# Mutating an antibody against a halobacterial CBM6 domain-containing protein

The target, a CBM6 domain-containing protein from Halobacteria (possibly a single domain of it), had this sequence: MSHRANYATLYLGVQLAPERRVLDLDWATNVGDTTDVYEFEVPTDDAQDAYVGLQAFDVGEYGHEIEVNGEPLSGFDIPPNDGWQYWVDTLTDVTLREGTNTLRIRRDPDSRDAFAVGTVTVHWKEPDGSI

The starting binder was an antibody Fv: VH: QVQLQQPGAELVRPGASVKLSCKASGYNFKYYYMNWFKQRPDQGLEWIGRIDPKNGDTHYNQKFKDKAILTVDRSSSTAYMQLSSLTSEDSAVYYCTRQKVGRFIIPRLYYWGQGTSVTVSS VL: DVVMTQTPLSLPVSLGDQASISCRSSQTVLQINGDSNLHWYLQKPGQSPKLLIYKASSQASGVPDRFSGSGSGTDFTLKISRVEAEDLGVYFCSQIGPNSVTFGGGTKLEIK

Predicted structure:
Amino acid sequence: MSHRANYATLYLGVQLAPERRVLDLDWATNVGDTTDVYEFEVPTDDAQDAYVGLQAFDVGEYGHEIEVNGEPLSGFDIPPNDGWQYWVDTLTDVTLREGTNTLRIRRDPDSRDAFAVGTVTVHWKEPDGSI
Amino acid sequence: QVQLQQPGAELVRPGASVKLSCKASGYNFKYYYMNWFKQRPDQGLEWIGRIDPKNGDTHYNQKFKDKAILTVDRSSSTAYMQLSSLTSEDSAVYYCTRQKVGRFIIPRLYYWGQGTSVTVSS
Amino acid sequence: DVVMTQTPLSLPVSLGDQASISCRSSQTVLQINGDSNLHWYLQKPGQSPKLLIYKASSQASGVPDRFSGSGSGTDFTLKISRVEAEDLGVYFCSQIGPNSVTFGGGTKLEIK
């Protein structure tokens, strides 16, 4: 039963805002309601205990989504907070696959909320192969 | 980009059944509830029920439990409502509207279909 | 069932006036997280309802700032600071519960 931790780091550095609510942030280009698809590599088809961490800025309300491999995470529930926060959630509804995996963030289009995302990390345990 | 497309009108005979469609596009269909409403002329909106497209689970307004059956076809991203044993009281505009689902999300109905006008006449 | 009662039933105004519409629920719509399960819609003739305000006071995307909502518990108010011709129609309040979704009977906003 040998497992080791592994991870991937994704540098988003964007904001998601309606046109009239764009945050005054030099470092965060507004991408509107949806980020690009970000890719990361997982070297196993047996990734376990996966979780995501992300830097979020000025989240005003619940209802935004994070998708992994095209599936929204259930319980994506970053609490509203002025300024920066680091939020962590488990990937209980999605399976990481060997090779290329994807991540995308969506703003709730029903609301006027604008927020930014800094760095996102994806973590998992993988078998520690003897060969 | 999100659209809920409904037929504009249906003319049906008393005693018959009709199956109304609501074709969704622009979002991931199975992760949002679909709600249905009835509105008679110059009257308010009556909730008929909702369906979870992920698993087909339904909740109905008690008034409509013997009148309406909600179903989905995930492969076509289409929700359906079948109304049975039609009478003149069933003549109304029927709307579909999607509901965002989330642990801490207060539900609200932002996207609506344009409505189907059902006329029951001989 | 949560009954939603709106007053007035009809509200004649002149363009540029402030308008105020009341909604009372038969039981509290305050959720445990502090948000109110109370929303406001406008329905123009021949159109589907349009969400204006959700959670009592949050403006929906695309809604002009002249629309504001207030209240808590069982008593809620929608205000329009300067009525424009495009604001005419029927206004509804609603709550969306797990087993019951109810709308108020409506308030018709119309020109004098």

The site consisted mostly of loops and was rich in acids, including target Glu61, Glu65, Asp77, Asp108 and Asp110. The antibody engaged it through heavy CDR-H1 and CDR-H3, light CDR-L2 and nearby framework.

Below, antibody residues are labelled heavy or light, and all others belong to the target. Numbering is sequential along each chain. All structures and binding outcomes were computed, and none was tested by experiment.

## 1. Heavy G102R and light S61D

Carrying heavy G102R and light S61D, the binder was predicted to attach less firmly than the starting design. Heavy Gly102 had made no steady contact, while light Ser61 had shared a backbone hydrogen bond with target Asp110. A new carboxylate near that acid may have been repelled, but the variant gave no reliable structure to confirm this.

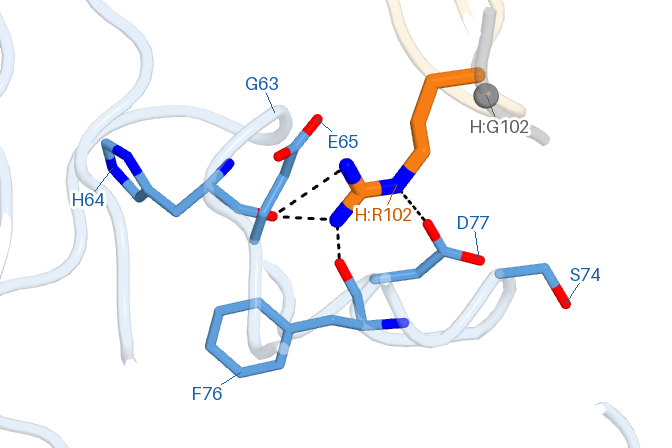
Heavy G102R near target Glu65 and Asp77, with the old side chain gray, the new one orange and target residues blue. Here and below, any dashes link polar atoms that lie close in one sampled model; only those that persist from model to model count as bonds in the text.

## 2. Heavy Y31L and Y110W

Heavy Y31L with Y110W was expected to leave the binder less able to bind. Heavy Tyr31 had hydrogen-bonded to target Glu71 and rested against Pro72, while heavy Tyr110 lay against Asp110. Leucine has no hydroxyl to keep that bond, a possible cost, although the new complex could not be modelled confidently.

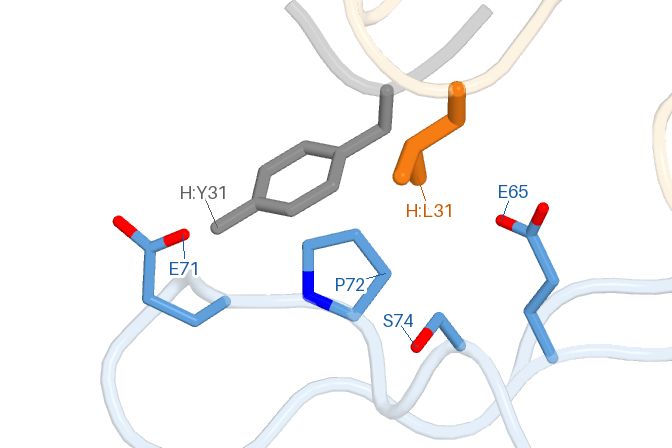
Heavy Y31L beside target Glu71 and Pro72.

## 3. Heavy N28F and G102R

Following heavy N28F and G102R, predicted affinity stayed about level with the starting design. Heavy Asn28 had only grazed target Gly70 and Pro72, whereas phenylalanine covered both and Glu67. Heavy Arg102 formed salt bridges with Glu65 and Asp77 and hydrogen bonds to the backbone of His64 and Phe76.

Losses elsewhere, including the bond from light Ser61 to target Asp110, may have offset these gains. The pair was not adopted.

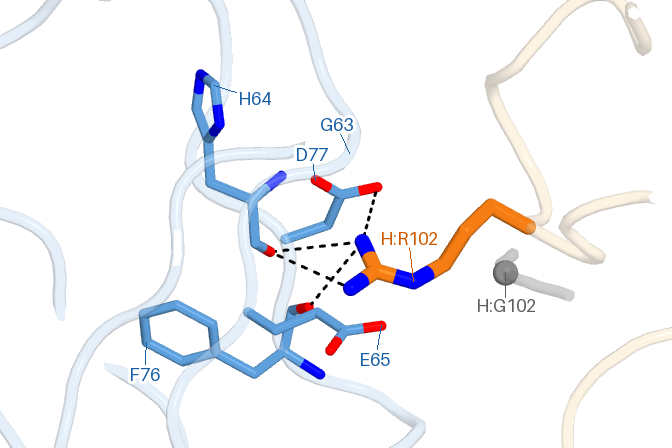
Heavy G102R among target His64, Glu65, Phe76 and Asp77.

## 4. Heavy N28F, G102R and Y110W

When heavy N28F, G102R and Y110W were made together, predicted binding went up sharply. Heavy Phe28 and Arg102 made much the same contacts as in trial 3. Heavy Trp110 lay against both Asp110 and Ser111 of the target, where tyrosine had reached only Asp110.

Only Y110W separated this variant from the previous one, so it made the difference in this background, probably because the larger indole covered more of the loop. It had not sufficed alongside heavy Y31L in trial 2. This triple mutant became the best design so far.

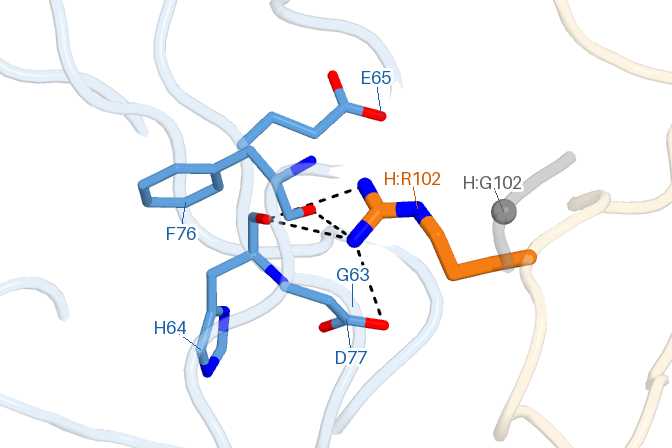
Heavy G102R with target Gly63, Glu65 and Asp77.

## 5. Heavy G26N and F104Y, light S58K

The variant with heavy G26N, heavy F104Y and light S58K was predicted to bind far less tightly than the best design so far. Heavy position 26 made no steady contact either way, and heavy Tyr104 met target Tyr62 as phenylalanine had.

Light Ser58 had rested against Arg112, but lysine merely brushed Glu61, and light Tyr54 also lost its packing against Arg112. Repulsion between lysine and arginine was plausible, though no mutation was tested alone.

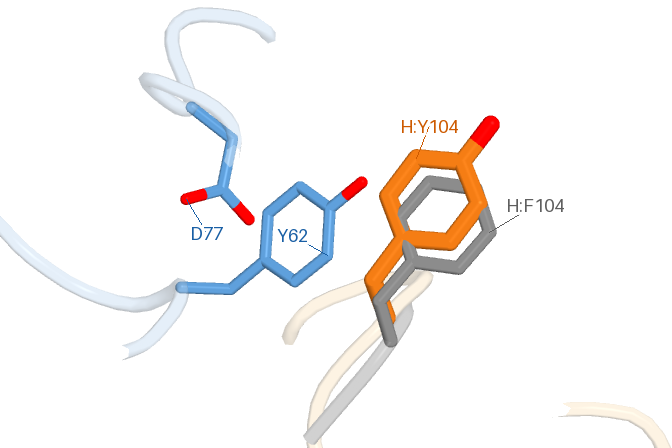
Heavy F104Y near target Tyr62 and Asp77.

## 6. Heavy W110L and Y111D, light K55T

With heavy W110L, heavy Y111D and light K55T, the binder was expected to attach much less firmly. No dependable pose emerged. Heavy Trp110 and Tyr111 had covered the target loop from Pro109 to Ser111, and light Lys55 had paired with Glu61. Removing two aromatic side chains and a positive charge, while adding an acid near target Asp110, probably suited this acidic surface poorly.

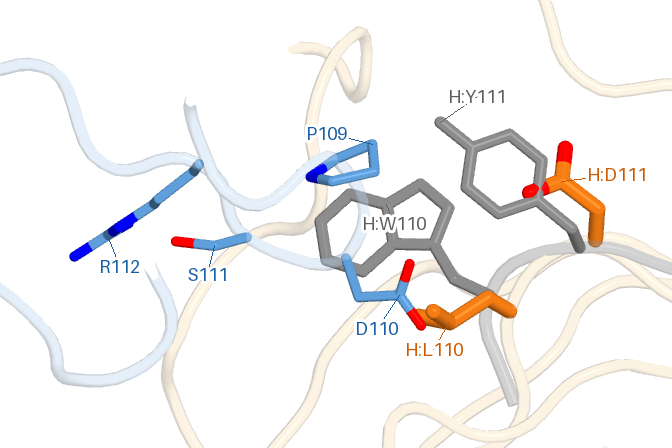
Heavy W110L and Y111D, laid onto the earlier design's pose, beside target Pro109, Asp110 and Ser111.

## 7. Heavy K100R and light K55A

Heavy K100R with light K55A was predicted to leave the antibody far less able to bind. Heavy Lys100 had bridged target Glu65 and Asp108 and bonded to the Gly63 backbone. Arginine kept the charge, but its broader tip may not have fitted, and alanine could not replace the salt bridge from light Lys55 to Glu61. The modelled complex was too uncertain to distinguish these explanations.

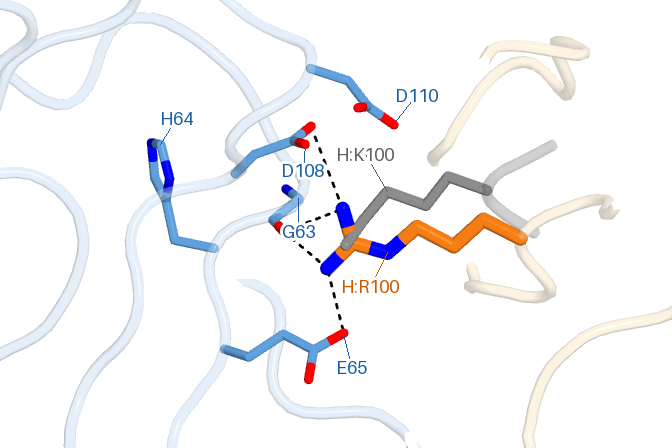
Heavy K100R among target Gly63, Glu65 and Asp108.

## 8. Heavy R102G and W110Y

Computed affinity decreased steeply following heavy R102G and W110Y, two reversions that left only heavy N28F in place. Glycine lost the salt bridges to target Glu65 and Asp77, tyrosine no longer reached Ser111, and heavy Arg98 lost its salt bridge with Asp110. Heavy Phe28 alone evidently could not sustain the gain of trial 4.

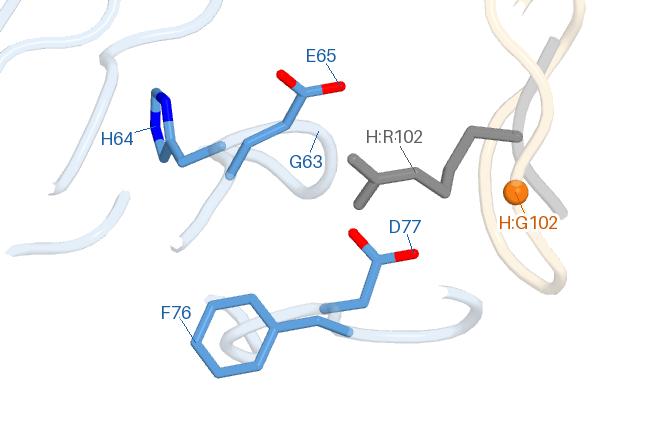
Heavy R102G near target Glu65, Phe76 and Asp77.

## 9. Heavy R98K, light Y54W and S58G

Making heavy R98K with light Y54W and S58G sent predicted binding far down. Heavy Arg98 had paired with target Asp110, light Tyr54 had hydrogen-bonded to Glu61 and the Arg112 backbone, and light Ser58 had touched Arg112. Lysine's shorter reach, tryptophan's bulk or glycine's flexibility could each have disturbed this network, but the variant could not be placed reliably.

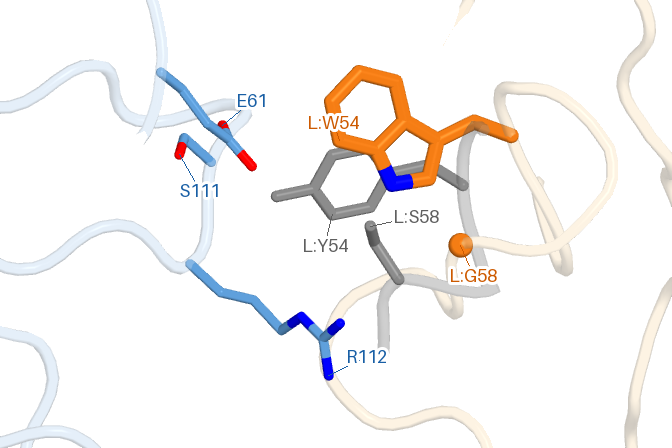
Light Y54W and S58G beside target Glu61, Ser111 and Arg112.

## 10. Heavy G26D and Y111W

The heavy G26D and Y111W variant was expected to bind more tightly than the best design so far. Like the tyrosine before it, heavy Trp111 lay against target Pro109 and bonded to its backbone, but it exchanged packing against Asp110 for a hydrogen bond.

Heavy Asp26, like glycine, made no steady contact. Tryptophan was therefore the likelier contributor, although the two were not separated. Both mutations were carried forward.

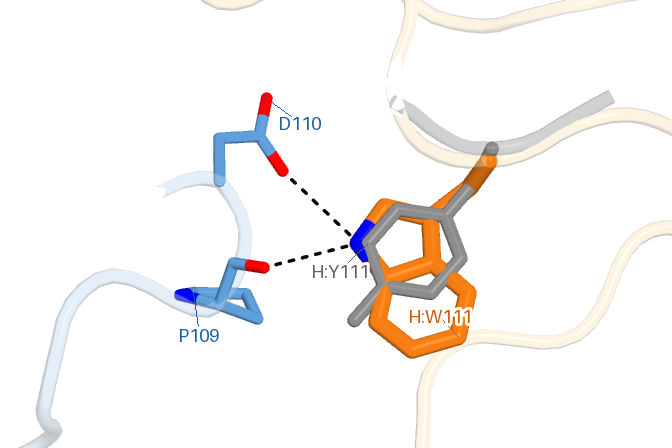
Heavy Y111W beside target Pro109 and Asp110.

## 11. Heavy Y32F and light Y54F

Carrying heavy Y32F and light Y54F, the binder was predicted to hold the target much less firmly. Each mutation kept the ring and removed only a hydroxyl. Heavy Tyr32 had hydrogen-bonded to target Glu65, and light Tyr54 to Glu61. Although no trustworthy structure resulted, so large a loss from so small a change suggested that at least one hydroxyl was important.

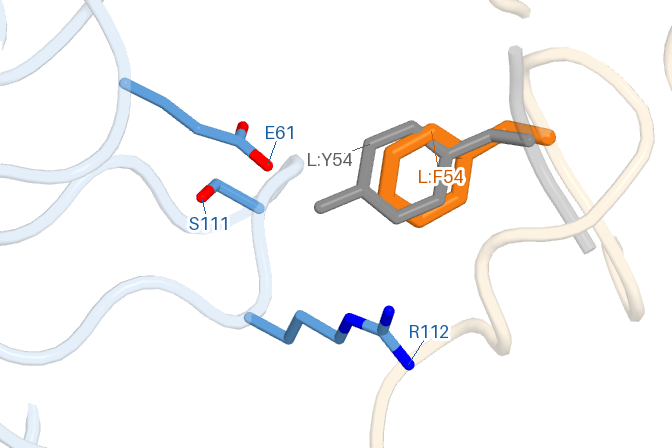
Light Y54F near target Glu61 and Arg112.

## 12. Heavy R102A and W110F

Heavy R102A with W110F was computed to leave the binder far less able to bind. Alanine could not span target Glu65 and Asp77 as arginine had, and phenylalanine offered less surface than tryptophan to Asp110 and Ser111. The variant's placement was uncertain, but the result agreed with trial 8, where the same two side chains were made smaller.

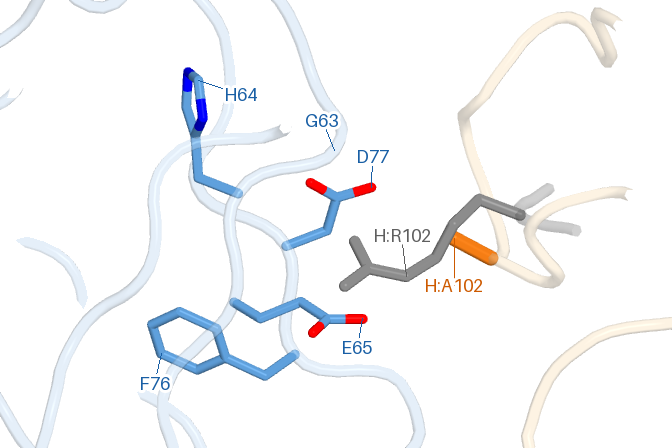
Heavy R102A near target His64, Glu65 and Asp77.

## 13. Heavy F28L and Y32W

Following heavy F28L and Y32W, predicted affinity fell far below that of the best design so far. Heavy Leu28 still touched target Pro72 but no longer reached Glu67 or Gly70. Heavy Trp32 lost tyrosine's hydrogen bond to Glu65 and found no steady replacement. CDR-H1 thus lost contacts at two points, either of which could have explained the decline.

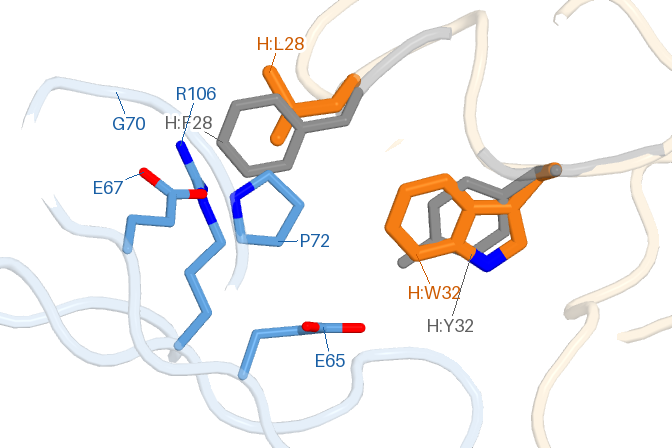
Heavy F28L and Y32W with target Glu65, Glu67, Gly70 and Pro72.

## 14. Heavy K100Y, F104L and W110N

When heavy K100Y, F104L and W110N were introduced, predicted binding dropped sharply. No convincing complex was obtained. Tyrosine lacked the charge with which heavy Lys100 had held target Glu65 and Asp108, while the other mutations removed rings that had rested on Tyr62 and on Asp110 and Ser111. Both charge pairing and packing may have suffered.

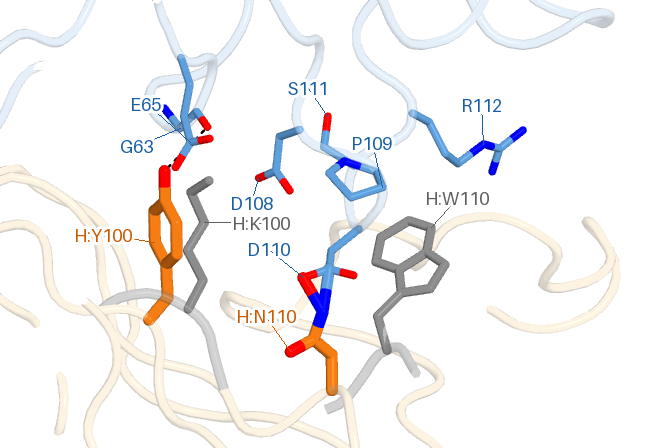
Heavy K100Y and W110N among target Glu65, Asp108, Asp110 and Ser111.

## 15. Heavy I105V and light S58T

The variant with heavy I105V and light S58T was predicted to bind more tightly than the best design so far. Valine, one carbon smaller than isoleucine, stayed against target Tyr62 but gave up Gly63. Threonine, one carbon larger than serine, turned a glancing contact with Arg112 into real packing. Its methyl group may have filled a small gap, although either mutation could have contributed. Both were kept.

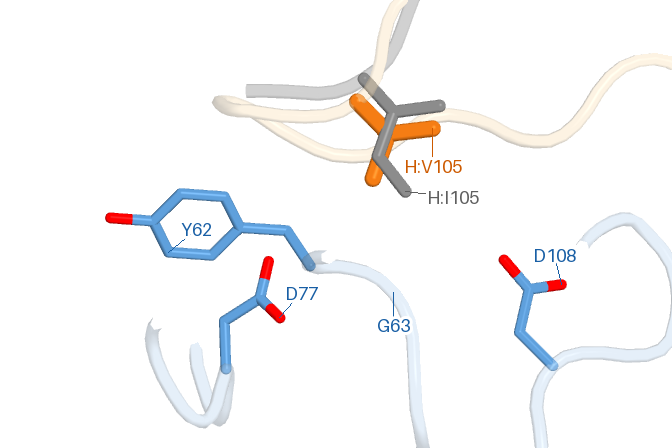
Heavy I105V beside target Tyr62 and Gly63.

## 16. Heavy F104L and W111R

Bearing heavy F104L and W111R, the binder was expected to attach far less firmly. Heavy Leu104 still met target Tyr62. Heavy Arg111 kept the bond to the Pro109 backbone and gained a salt bridge with Asp110, but lost tryptophan's packing against the proline.

Heavy Val2 also left Pro109, and heavy Tyr32 lost its bond to Glu65. Added charge apparently could not make up for these losses, even on an acidic site.

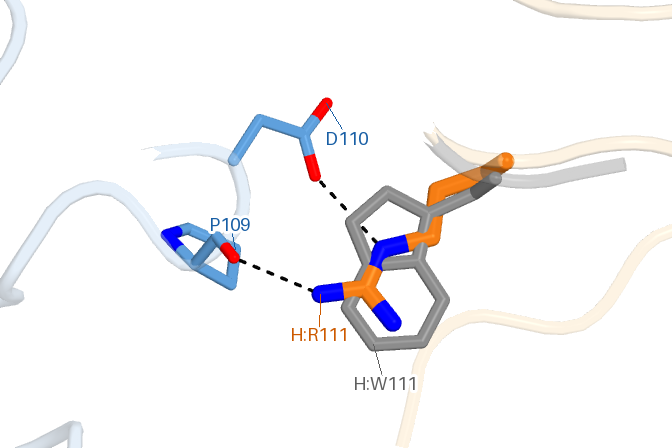
Heavy W111R beside target Pro109 and Asp110.

## 17. Heavy Y31F, Y32K and R102L

Heavy Y31F, Y32K and R102L were predicted to leave the antibody much less able to bind. The two tyrosines had hydrogen-bonded to target Glu71 and Glu65, respectively, and heavy Arg102 had engaged Glu65, Asp77 and the nearby backbone. Phenylalanine and leucine side chains cannot form such bonds, which probably contributed. Without a reliable pose, the part played by lysine remained unknown.

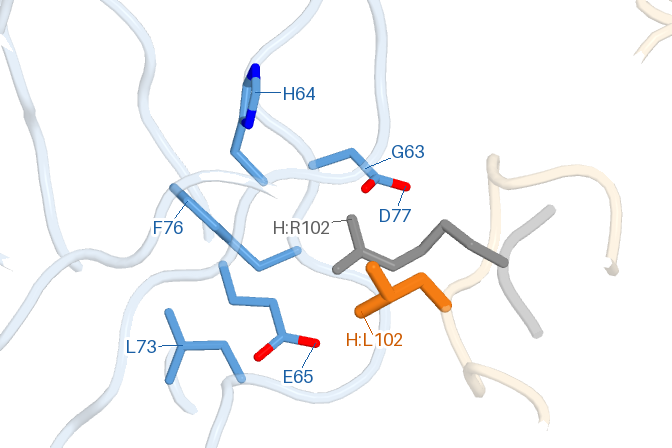
Heavy R102L among target Gly63, Glu65, Phe76 and Asp77.

## The resulting design and what the target favored

The best design overall came from trial 15 and was predicted to bind far more tightly than the starting antibody. It carried heavy G26D, N28F, G102R, I105V, Y110W and Y111W, together with light S58T.

Its sequence was: VH: QVQLQQPGAELVRPGASVKLSCKASDYFFKYYYMNWFKQRPDQGLEWIGRIDPKNGDTHYNQKFKDKAILTVDRSSSTAYMQLSSLTSEDSAVYYCTRQKVRRFVIPRLWWWGQGTSVTVSS VL: DVVMTQTPLSLPVSLGDQASISCRSSQTVLQINGDSNLHWYLQKPGQSPKLLIYKASTQASGVPDRFSGSGSGTDFTLKISRVEAEDLGVYFCSQIGPNSVTFGGGTKLEIK

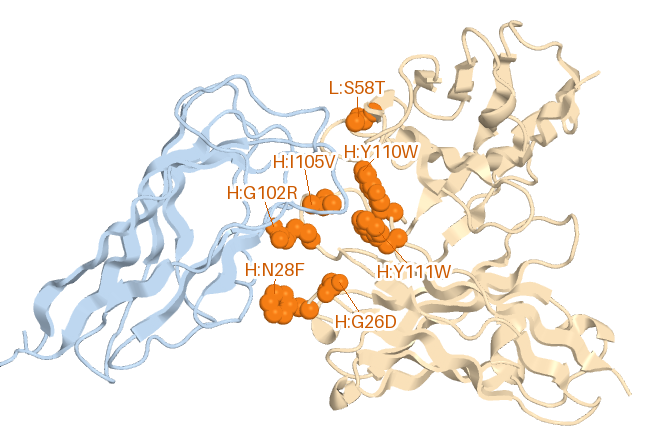
The whole final complex, with the target pale blue, the binder pale orange and side chains that differ from the start as orange spheres.

The predictions favored positive side chains placed precisely against the target's acids. Heavy Arg102 spanned Glu65 and Asp77, heavy Lys100 spanned Glu65 and Asp108, and heavy Arg98 met Asp110, while heavy Arg108 and light Lys55 paired with Glu61. Tyrosines at heavy 31, heavy 32 and light 54 supplied hydrogen bonds to glutamates.

Around this polar network, the predictions favored broad aromatic surfaces: tryptophans at heavy 110 and 111 over the loop from Pro109 to Ser111, heavy Phe28 against Gly70 and Pro72, and heavy Phe104 against Tyr62. Small branched side chains suited heavy 105 and light 58.

The predictions disfavored variants that stripped the tyrosine hydroxyls, shrank the aromatic side chains, removed the salt bridges or put an acid near target Asp110. Even swaps between lysine and arginine appeared only in variants predicted to be weaker. Because mutations came in groups, most of these preferences were inferences from combinations rather than verdicts on single residues.